Refining a minibinder against a CENP-V/GFA domain

The target is a CENP-V/GFA domain-containing protein from unclassified Paracoccaceae, possibly one domain of a longer chain.

Target sequence: MTKLAGSCQCGSITFSSELEPMFVNQCNCERCRKMFGVVQASAIFADHEVEFNGEPSIYTFEGGSGGKIHAHFCPICATKTHFYADALDGLVGIVLGTIDDNHKYPPNSEIFTNYKLNWLKDNGCITESFEEAAVYERLEKVIKSLEDRDIL

Starting binder, 66 residues: MRIDRLIELLDRHKARLREEVREFDDAKGDPKSDPDYRRYLEFQIRLRRRLIRFIRRKIREKRASQ

Structure prediction before any mutation:
């Protein structure tokens, strides 16, 4: 039943899902670099598809598309585990590094490539690449994925 | 996910849908409104309706298995 699970570094925050991610997105913007180190890579789910346990703290900031981003992190070990974006309300992004067996989920899309670090090589897994936020393209992908989940 | 959590999510999505539909209808009636924002609302409403449908089905399935 469980297909995906993970936690913050210390284990105080955990999560699980019975589904694979809709897609895995890599954000190259400077804000994500400051928050996550090099890039922000996240697995995208509808918010009802993931169950969380534990008590995260929240840091809210304005994202590149003008909407707010609500980053959830462990107050004990500082791990960012997931986030919600107002521009993509109804979805949750799970920080890839917090997923167990995360090597199974390479990014297949990326955004803000106009800010991409010049020493990052193409990983061969990205099939859609956008210079900016690509909100409509991402929403279309989500809607299609939900339709596909419906017939299963 | 537990039924009480699903019902809570459903209620939030329904409230958000009402707001989004009202905002879209207001923007349609205003020729000065930003067409990119109207387009965004169309996509968001489509997504919201799908989420509501899936959560309702999930709730129905859990009730039937009890």
């Amino acid at each position: 039943m469980t297909k995906l699970a993970g936690s913050c570094q210390c284990g105080s925050i955990t999560f699980s899902s019975e589904l694979e991610p809709m897609f895995v997105n890599q954000c190259n913007c400077e804000r994500c670099r400051k928050m996550f180190g090099v890039v922000q890579a996240s697995a995208i789910f509808a918010d009802h598809e993931v169950e969380f346990n534990g008590e995260p703290s929240i840091y809210t900031f304005e994202g590149g598309s003008g909407g707010k981003i609500h980053a959830h992190f462990c107050p004990i070990c500082a791990t960012k585990t997931h986030f919600y974006a107002d521009a993509l309300d109804g979805l949750v992004g799970i920080v890839l590094g917090t997923i167990d067996d995360n090597h199974k989920y390479p990014p297949n899309s990326e955004i803000f490539t106009n800010y991409k670090l010049n020493w990052l090589k193409d990983n061969g897994c990205i099939t859609e690449s956008f210079e900016e936020a690509a909100v409509y393209e991402r929403l279309e992908k989500v809607i299609k994925s939900l339709e596909d989940r419906d017939i299963l | 996910m537990r039924i009480d959590r699903l019902i809570e999510l459903l209620d939030r999505h329904k409230a958000r849908l009402r707001e989004e539909v009202r905002e879209f209808d207001d923007a349609k009636g205003d020729p000065k409104s930003d067409p990119d924002y109207r387009r965004y609302l169309e996509f968001q409403i489509r997504l919201r309706r799908r989420l509501i449908r899936f959560i309702r089905r999930k709730i129905r399935e859990k009730r039937a298995s009890q």

The target's site spans a helical stretch from Val135 to Asp150, a loop from Asp86 to Gly90, and a patch around Asp47 and His48. All structures and binding outcomes here are computational predictions, not measurements. Each round makes replacements in the parent, the best binder so far, which carries forward unless outperformed.

Binder Tyr40 hydrogen-bonds to the target's loop backbone and rests against Val135, Tyr136 and Leu139, while binder Ile55 touches target His48. Does Y40I+I55L reduce predicted binding?

Result: Yes, it reduces it. Leu55 still meets His48, but Ile40 touches only Tyr136. Losing tyrosine's reach and hydroxyl may contribute, though neither replacement is isolated.

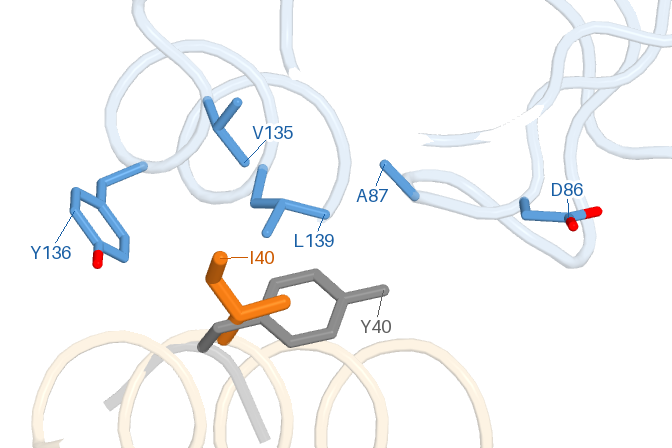
Y40I near target Ala87, Tyr136 and Leu139, with old side chains gray, new ones orange and target residues blue. The close-ups each come from a single predicted structure, whose polar contacts are dashed; the text counts only contacts that most of the models share.

Binder Asp36 has a backbone hydrogen bond with target Tyr136. Does D36S make a weaker binder?

Result: No, predicted binding is about unchanged. Serine keeps the bond, which apparently does not need aspartate's charge.

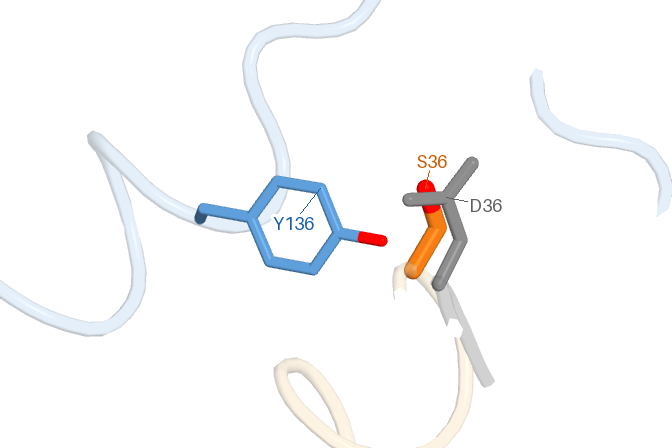
D36S beside target Tyr136.

Binder Arg57 forms a salt bridge with target Asp150. Does the R57K variant bind less well than the parent?

Result: No, about as well in the prediction. Lysine only grazes Asp150, suggesting the bridge adds little.

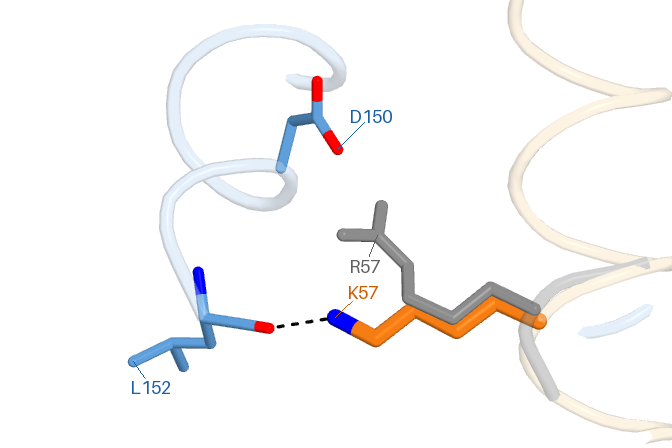
R57K near target Asp150 and Leu152.

Binder Leu6 brushes target His48, Leu47 sits against target Leu91 and Ile143, and Arg48 pairs with target Asp89. Is L6A+L47Y+R48K expected to enhance or reduce affinity?

Result: Expected to reduce it greatly. The binder can no longer be placed reliably. A bulky, polar-tipped tyrosine might not fit leucine's hydrophobic niche, but any of the replacements could be responsible.

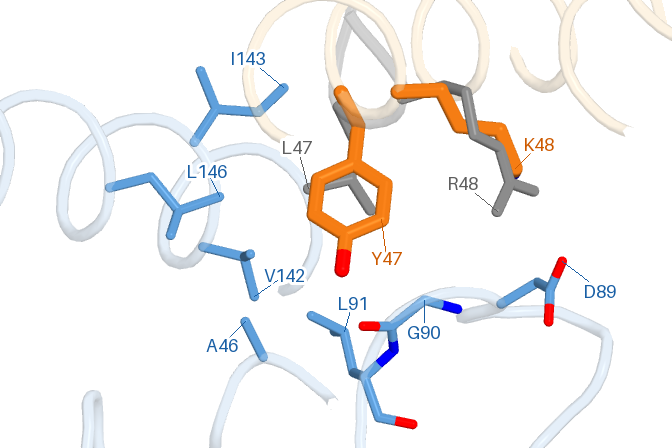
L47Y+R48K, overlaid on the parent's pose, near target Asp89, Leu91 and Ile143.

Binder Leu51 nestles against target Gly90 and Leu146, while Leu6 and Asp36 lie by target His48 and Tyr136. Is the binder improved by L6H+D36T+L51I?

Result: It appears not; predicted binding worsens. Thr36 keeps its backbone bond, but His6 makes no lasting contact and Ile51 loses Leu146. Isoleucine's branching near the backbone may fit poorly, although its share is unknown.

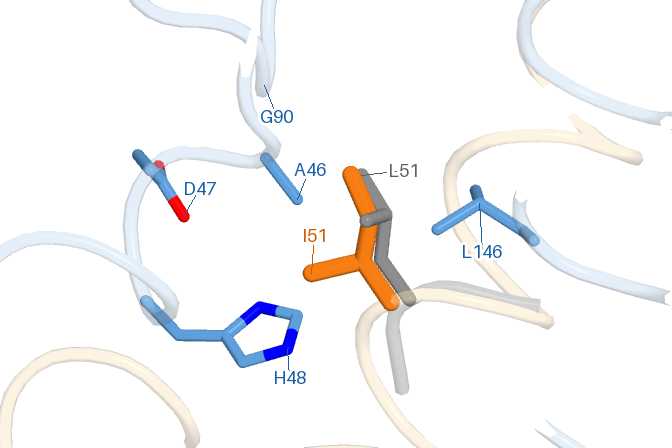
L51I near target Gly90 and Leu146.

Binder Leu9 leans on target Asp47 and His48, and Arg12 has no consistent partner. Does L9M+R12Y strengthen or weaken the complex?

Result: It is predicted to strengthen it, and this variant becomes the parent. Met9 keeps leucine's contacts, while Tyr12 lies against target Asp89 and hydrogen-bonds to it. Binder Glu20 also stops crowding that like-charged aspartate, though His13 loses its bond to target Asp47. The better setting for Asp89 plausibly helps, but Met9 may contribute too.

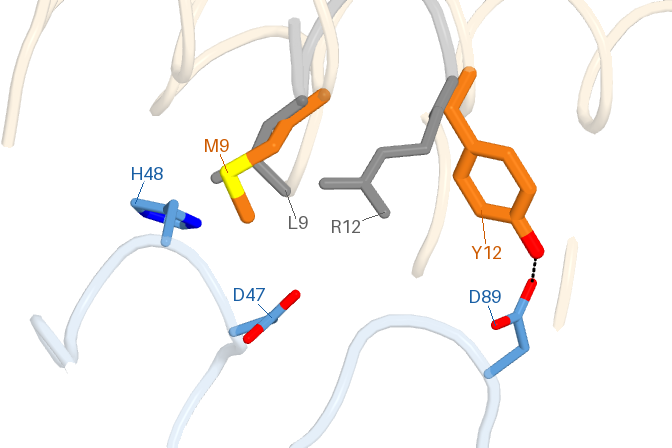
L9M+R12Y near target Asp47, His48 and Asp89.

Binder Phe43 covers target Tyr136, Leu139 and Glu140. Does F43L reduce predicted binding?

Result: No, it increases it, giving a new parent. Leucine keeps those neighbors and adds Ile143, and binder Arg39 takes over from Arg46 in pairing with Glu140. The smaller hydrophobic side chain probably fits this helical face more snugly.

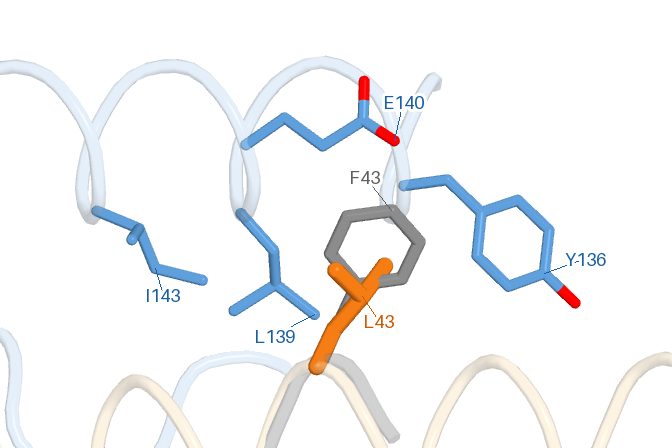
F43L against target Tyr136, Leu139, Glu140 and Ile143.

Binder Tyr40 links the target's loop and helix, Leu43 lies along that helix, and Arg50 pairs with target Glu147 and Asp150. Does Y40I+L43R+R50Y make a weaker binder?

Result: No, predicted binding is about the same. Ile40 loses the loop and Tyr50 the salt bridges, but Arg43 pairs with Glu140 and binder Arg46 with Glu147. Gains may offset losses, and Tyr40 is evidently replaceable in this combination.

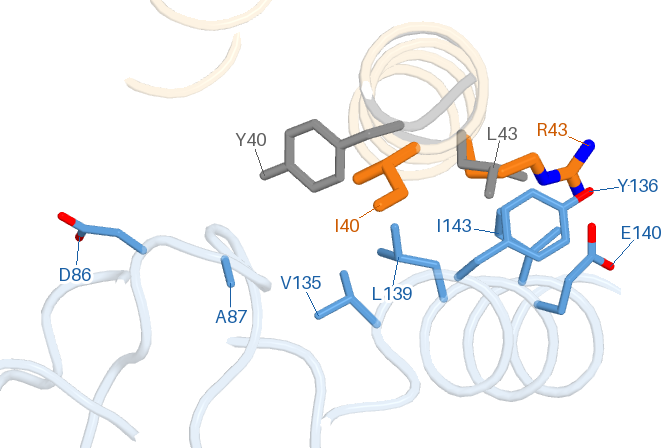
L43R+Y40I near target Ala87, Tyr136, Glu140 and Ile143.

Binder Leu51 touches target Gly90, Arg57 pairs with target Asp150, and Glu61 has no regular partner. Does the L51M+R57H+E61K variant bind less well than the parent?

Result: Yes, it is modelled to bind less well. Neither His57 nor Lys61 engages the target steadily. Met51 reaches target His48, while binder Leu47 loses target Leu91, perhaps reflecting disturbed packing.

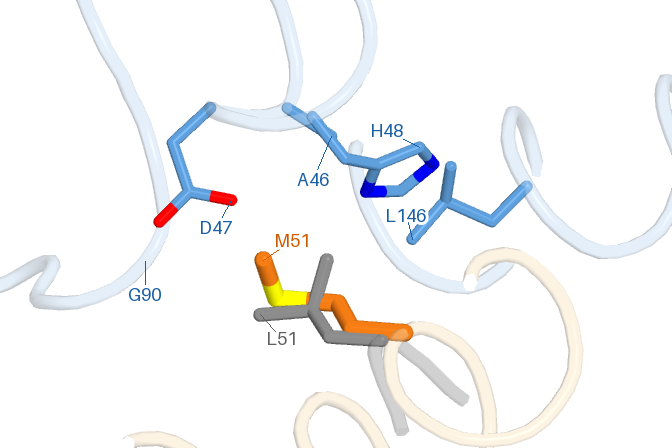
L51M near target His48 and Gly90.

Besides its salt bridges, binder Arg50 lies against target Leu146 and Glu147, while Lys58 skims target His48. Is R50H+K58Q expected to enhance or reduce affinity?

Result: Expected to do neither. Gln58 remains marginal. His50 keeps the packing without the bridges, and binder Arg46 picks up Glu147, possibly compensating.

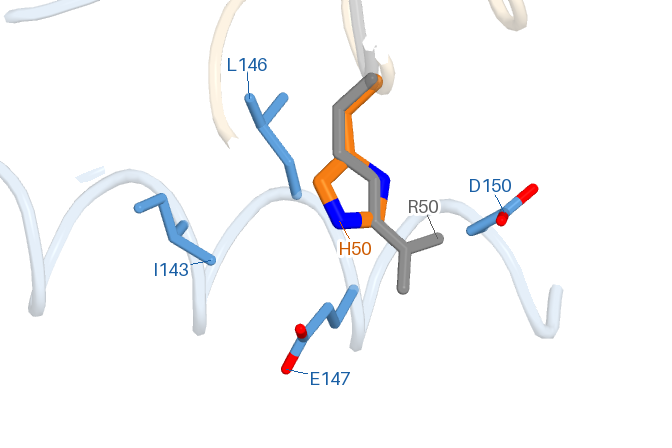
R50H near target Leu146, Glu147 and Asp150.

Binder Leu51 still rests on target Gly90. Is the binder improved by L51M alone?

Result: It appears not; predicted binding worsens, so methionine could account for the earlier decline. It again adds contact with target His48, and the contacts do not explain the loss.

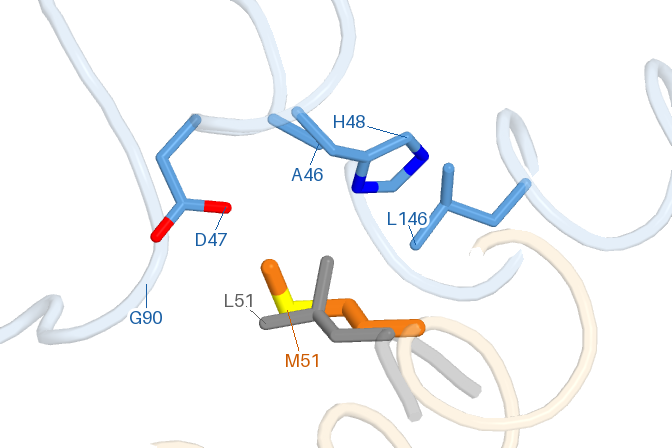
L51M beside target His48, Gly90 and Leu146.

With binder Asp36 bonded to target Tyr136 and Leu51 against target Gly90, does D36S+L51N strengthen or weaken the complex?

Result: It does neither in the prediction. Ser36 keeps its bond, and Asn51 hydrogen-bonds to target His48 and the Gly90 backbone. These bonds may just repay the cost of removing water from a polar side chain.

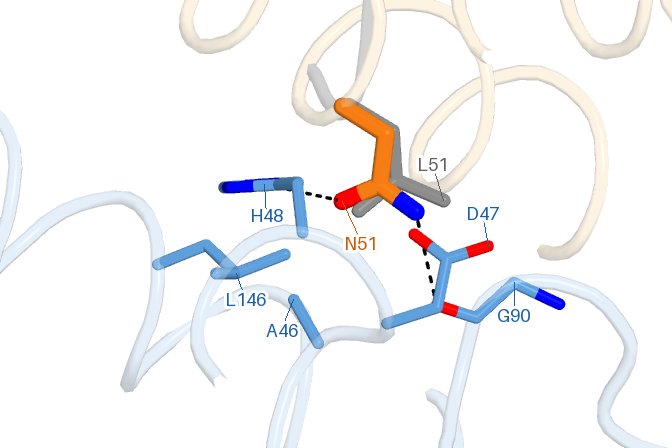
L51N near target His48 and Gly90.

Binder Arg48 pairs with target Asp89, Arg50 with target Glu147 and Asp150, and Leu51 meets target Gly90. Does R48Y+R50L+L51N reduce predicted binding?

Result: No, it increases it, and the variant becomes the parent. Tyr48 hydrogen-bonds to Asp89, Leu50 covers target Ile143, Leu146 and Glu147, and Asn51 repeats its bonds. Binder Arg46 pairs with Glu147. Since Asn51 brought no gain alongside Ser36, the benefit may come from Tyr48, Leu50's hydrophobic fit or the combination.

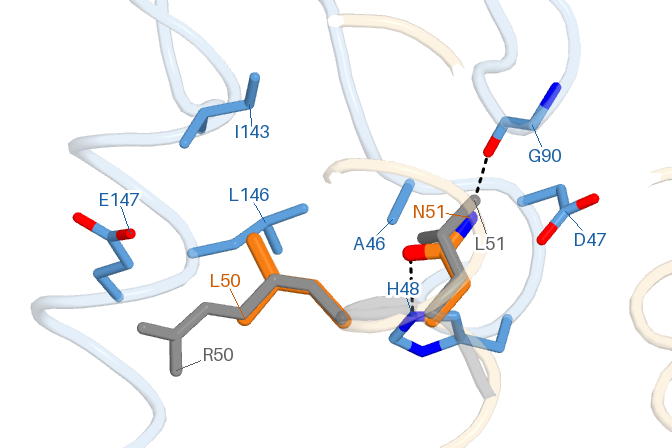
L51N+R50L near target His48, Gly90, Ile143 and Leu146.

Binder Arg39, Arg46 and Arg53 pair with target Glu140, Glu147 and Asp150, respectively. Does R39K+R46E+R53I make a weaker binder?

Result: No, predicted binding holds about level. Lys39 keeps its bridge, but Ile53 loses contact and Glu46 puts negative charge near Glu147. Glu46 still touches target Ile143, so packing may matter more than charge there.

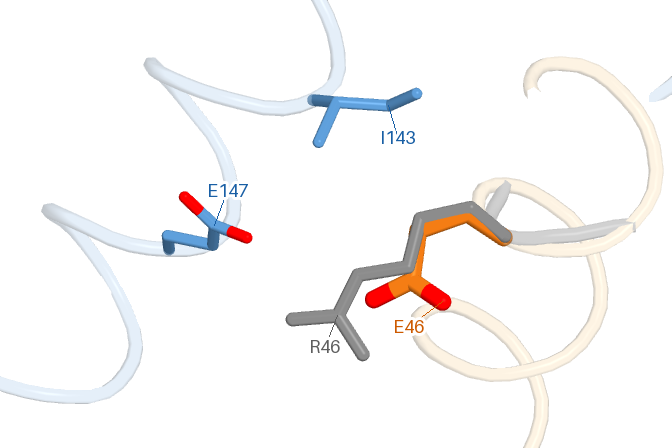
R46E near target Ile143 and Glu147.

Binder Phe54 spreads across target His48, Leu146, Arg149 and Asp150. Does the F54S variant bind less well than the parent?

Result: No, about as well by prediction. Serine hardly reaches His48, while binder Lys58 gains a hydrogen bond to it. That may compensate, or the ring may contribute less than its footprint suggests.

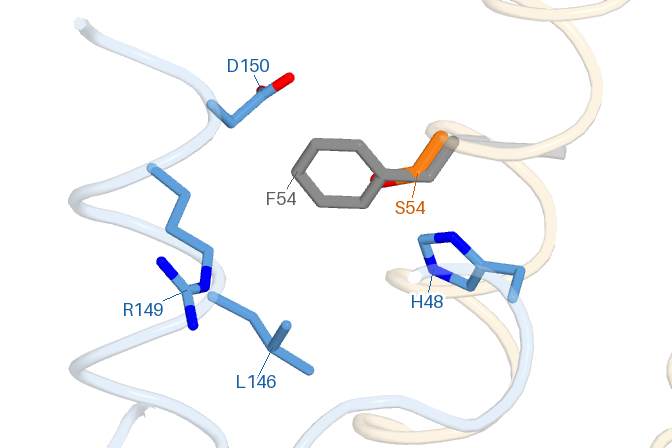
F54S near target His48, Leu146, Arg149 and Asp150.

Binder Asp36 touches target Tyr136, Gln44 hydrogen-bonds to the target's Asp89 backbone, and Arg46 pairs with target Glu147. Is D36S+Q44M+R46Q expected to enhance or reduce affinity?

Result: Expected to do neither. Ser36 has a backbone bond with Tyr136, and Gln46 keeps target Ile143 without the bridge. Met44 lies against Asp89 and target Leu139, perhaps trading a hydrogen bond for comparable packing.

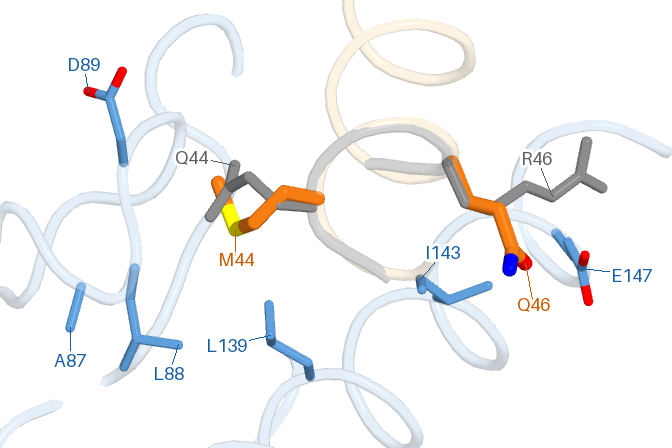
Q44M+R46Q near target Asp89, Leu139, Ile143 and Glu147.

Binder Gln44 and Asn51 hold the target's loop backbone, Asn51 also bonds to target His48, and Phe54 extends from His48 to Asp150. Is the binder improved by Q44L+N51H+F54K?

Result: It appears not; predicted binding worsens sharply. Leu44 touches only target Leu139, Lys54 loses target Arg149 and Asp150, and His51 keeps asparagine's bonds while also meeting target Ala46. Positions 44 and 54 tolerated other replacements, so crowding by histidine is a plausible but unproven cause.

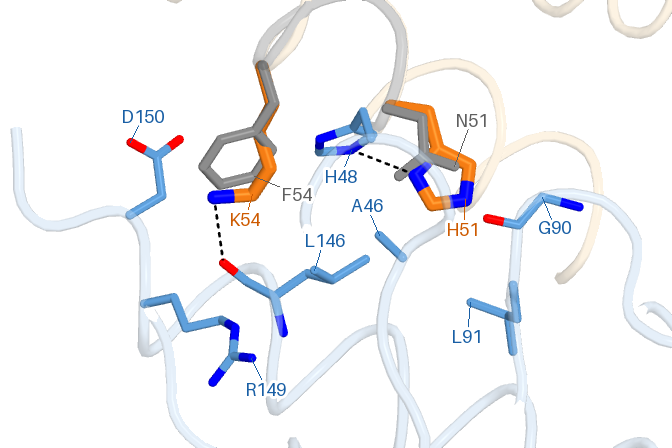
N51H+F54K near target Ala46, His48, Gly90 and Leu146.

The best design overall carries L9M+R12Y+F43L+R48Y+R50L+L51N. It is predicted to bind far better than the start, with a confidently modelled interface.

Final binder: MRIDRLIEMLDYHKARLREEVREFDDAKGDPKSDPDYRRYLELQIRLYRLNIRFIRRKIREKRASQ

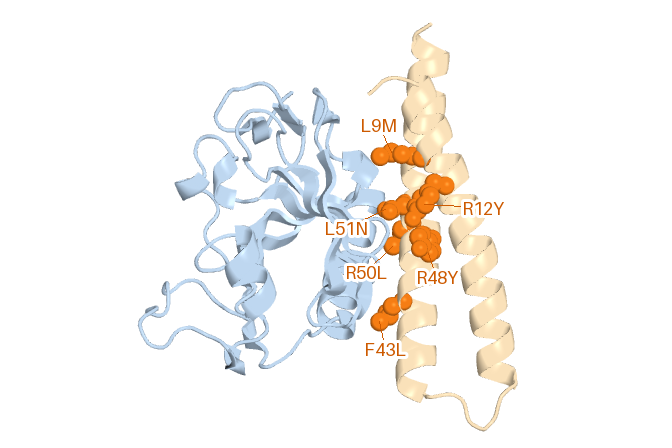
The final complex, with target pale blue, binder pale orange and changed side chains as orange spheres.

What does this target want from a binder? The predictions favor leucines at binder positions 43 and 50, against the target's hydrophobic strip of Leu139, Ile143 and Leu146, with Leu47 kept beside target Leu91. Around the target's loop they favor hydrogen-bonding side chains: Tyr12 and Tyr48 for Asp89, Tyr40 and Gln44 for the backbone, and Asn51 between Gly90 and His48. Binder Met9 accompanies these, against target Asp47 and His48. Of the adopted replacements, only F43L was tested alone.

Despite the acidic site, salt bridges from binder positions 46, 50, 53 and 57 look dispensable, and positions 36 and 54 accept serine. The predictions argue against methionine at 51 and, less certainly because other replacements came along, against isoleucine or histidine there and tyrosine at 47.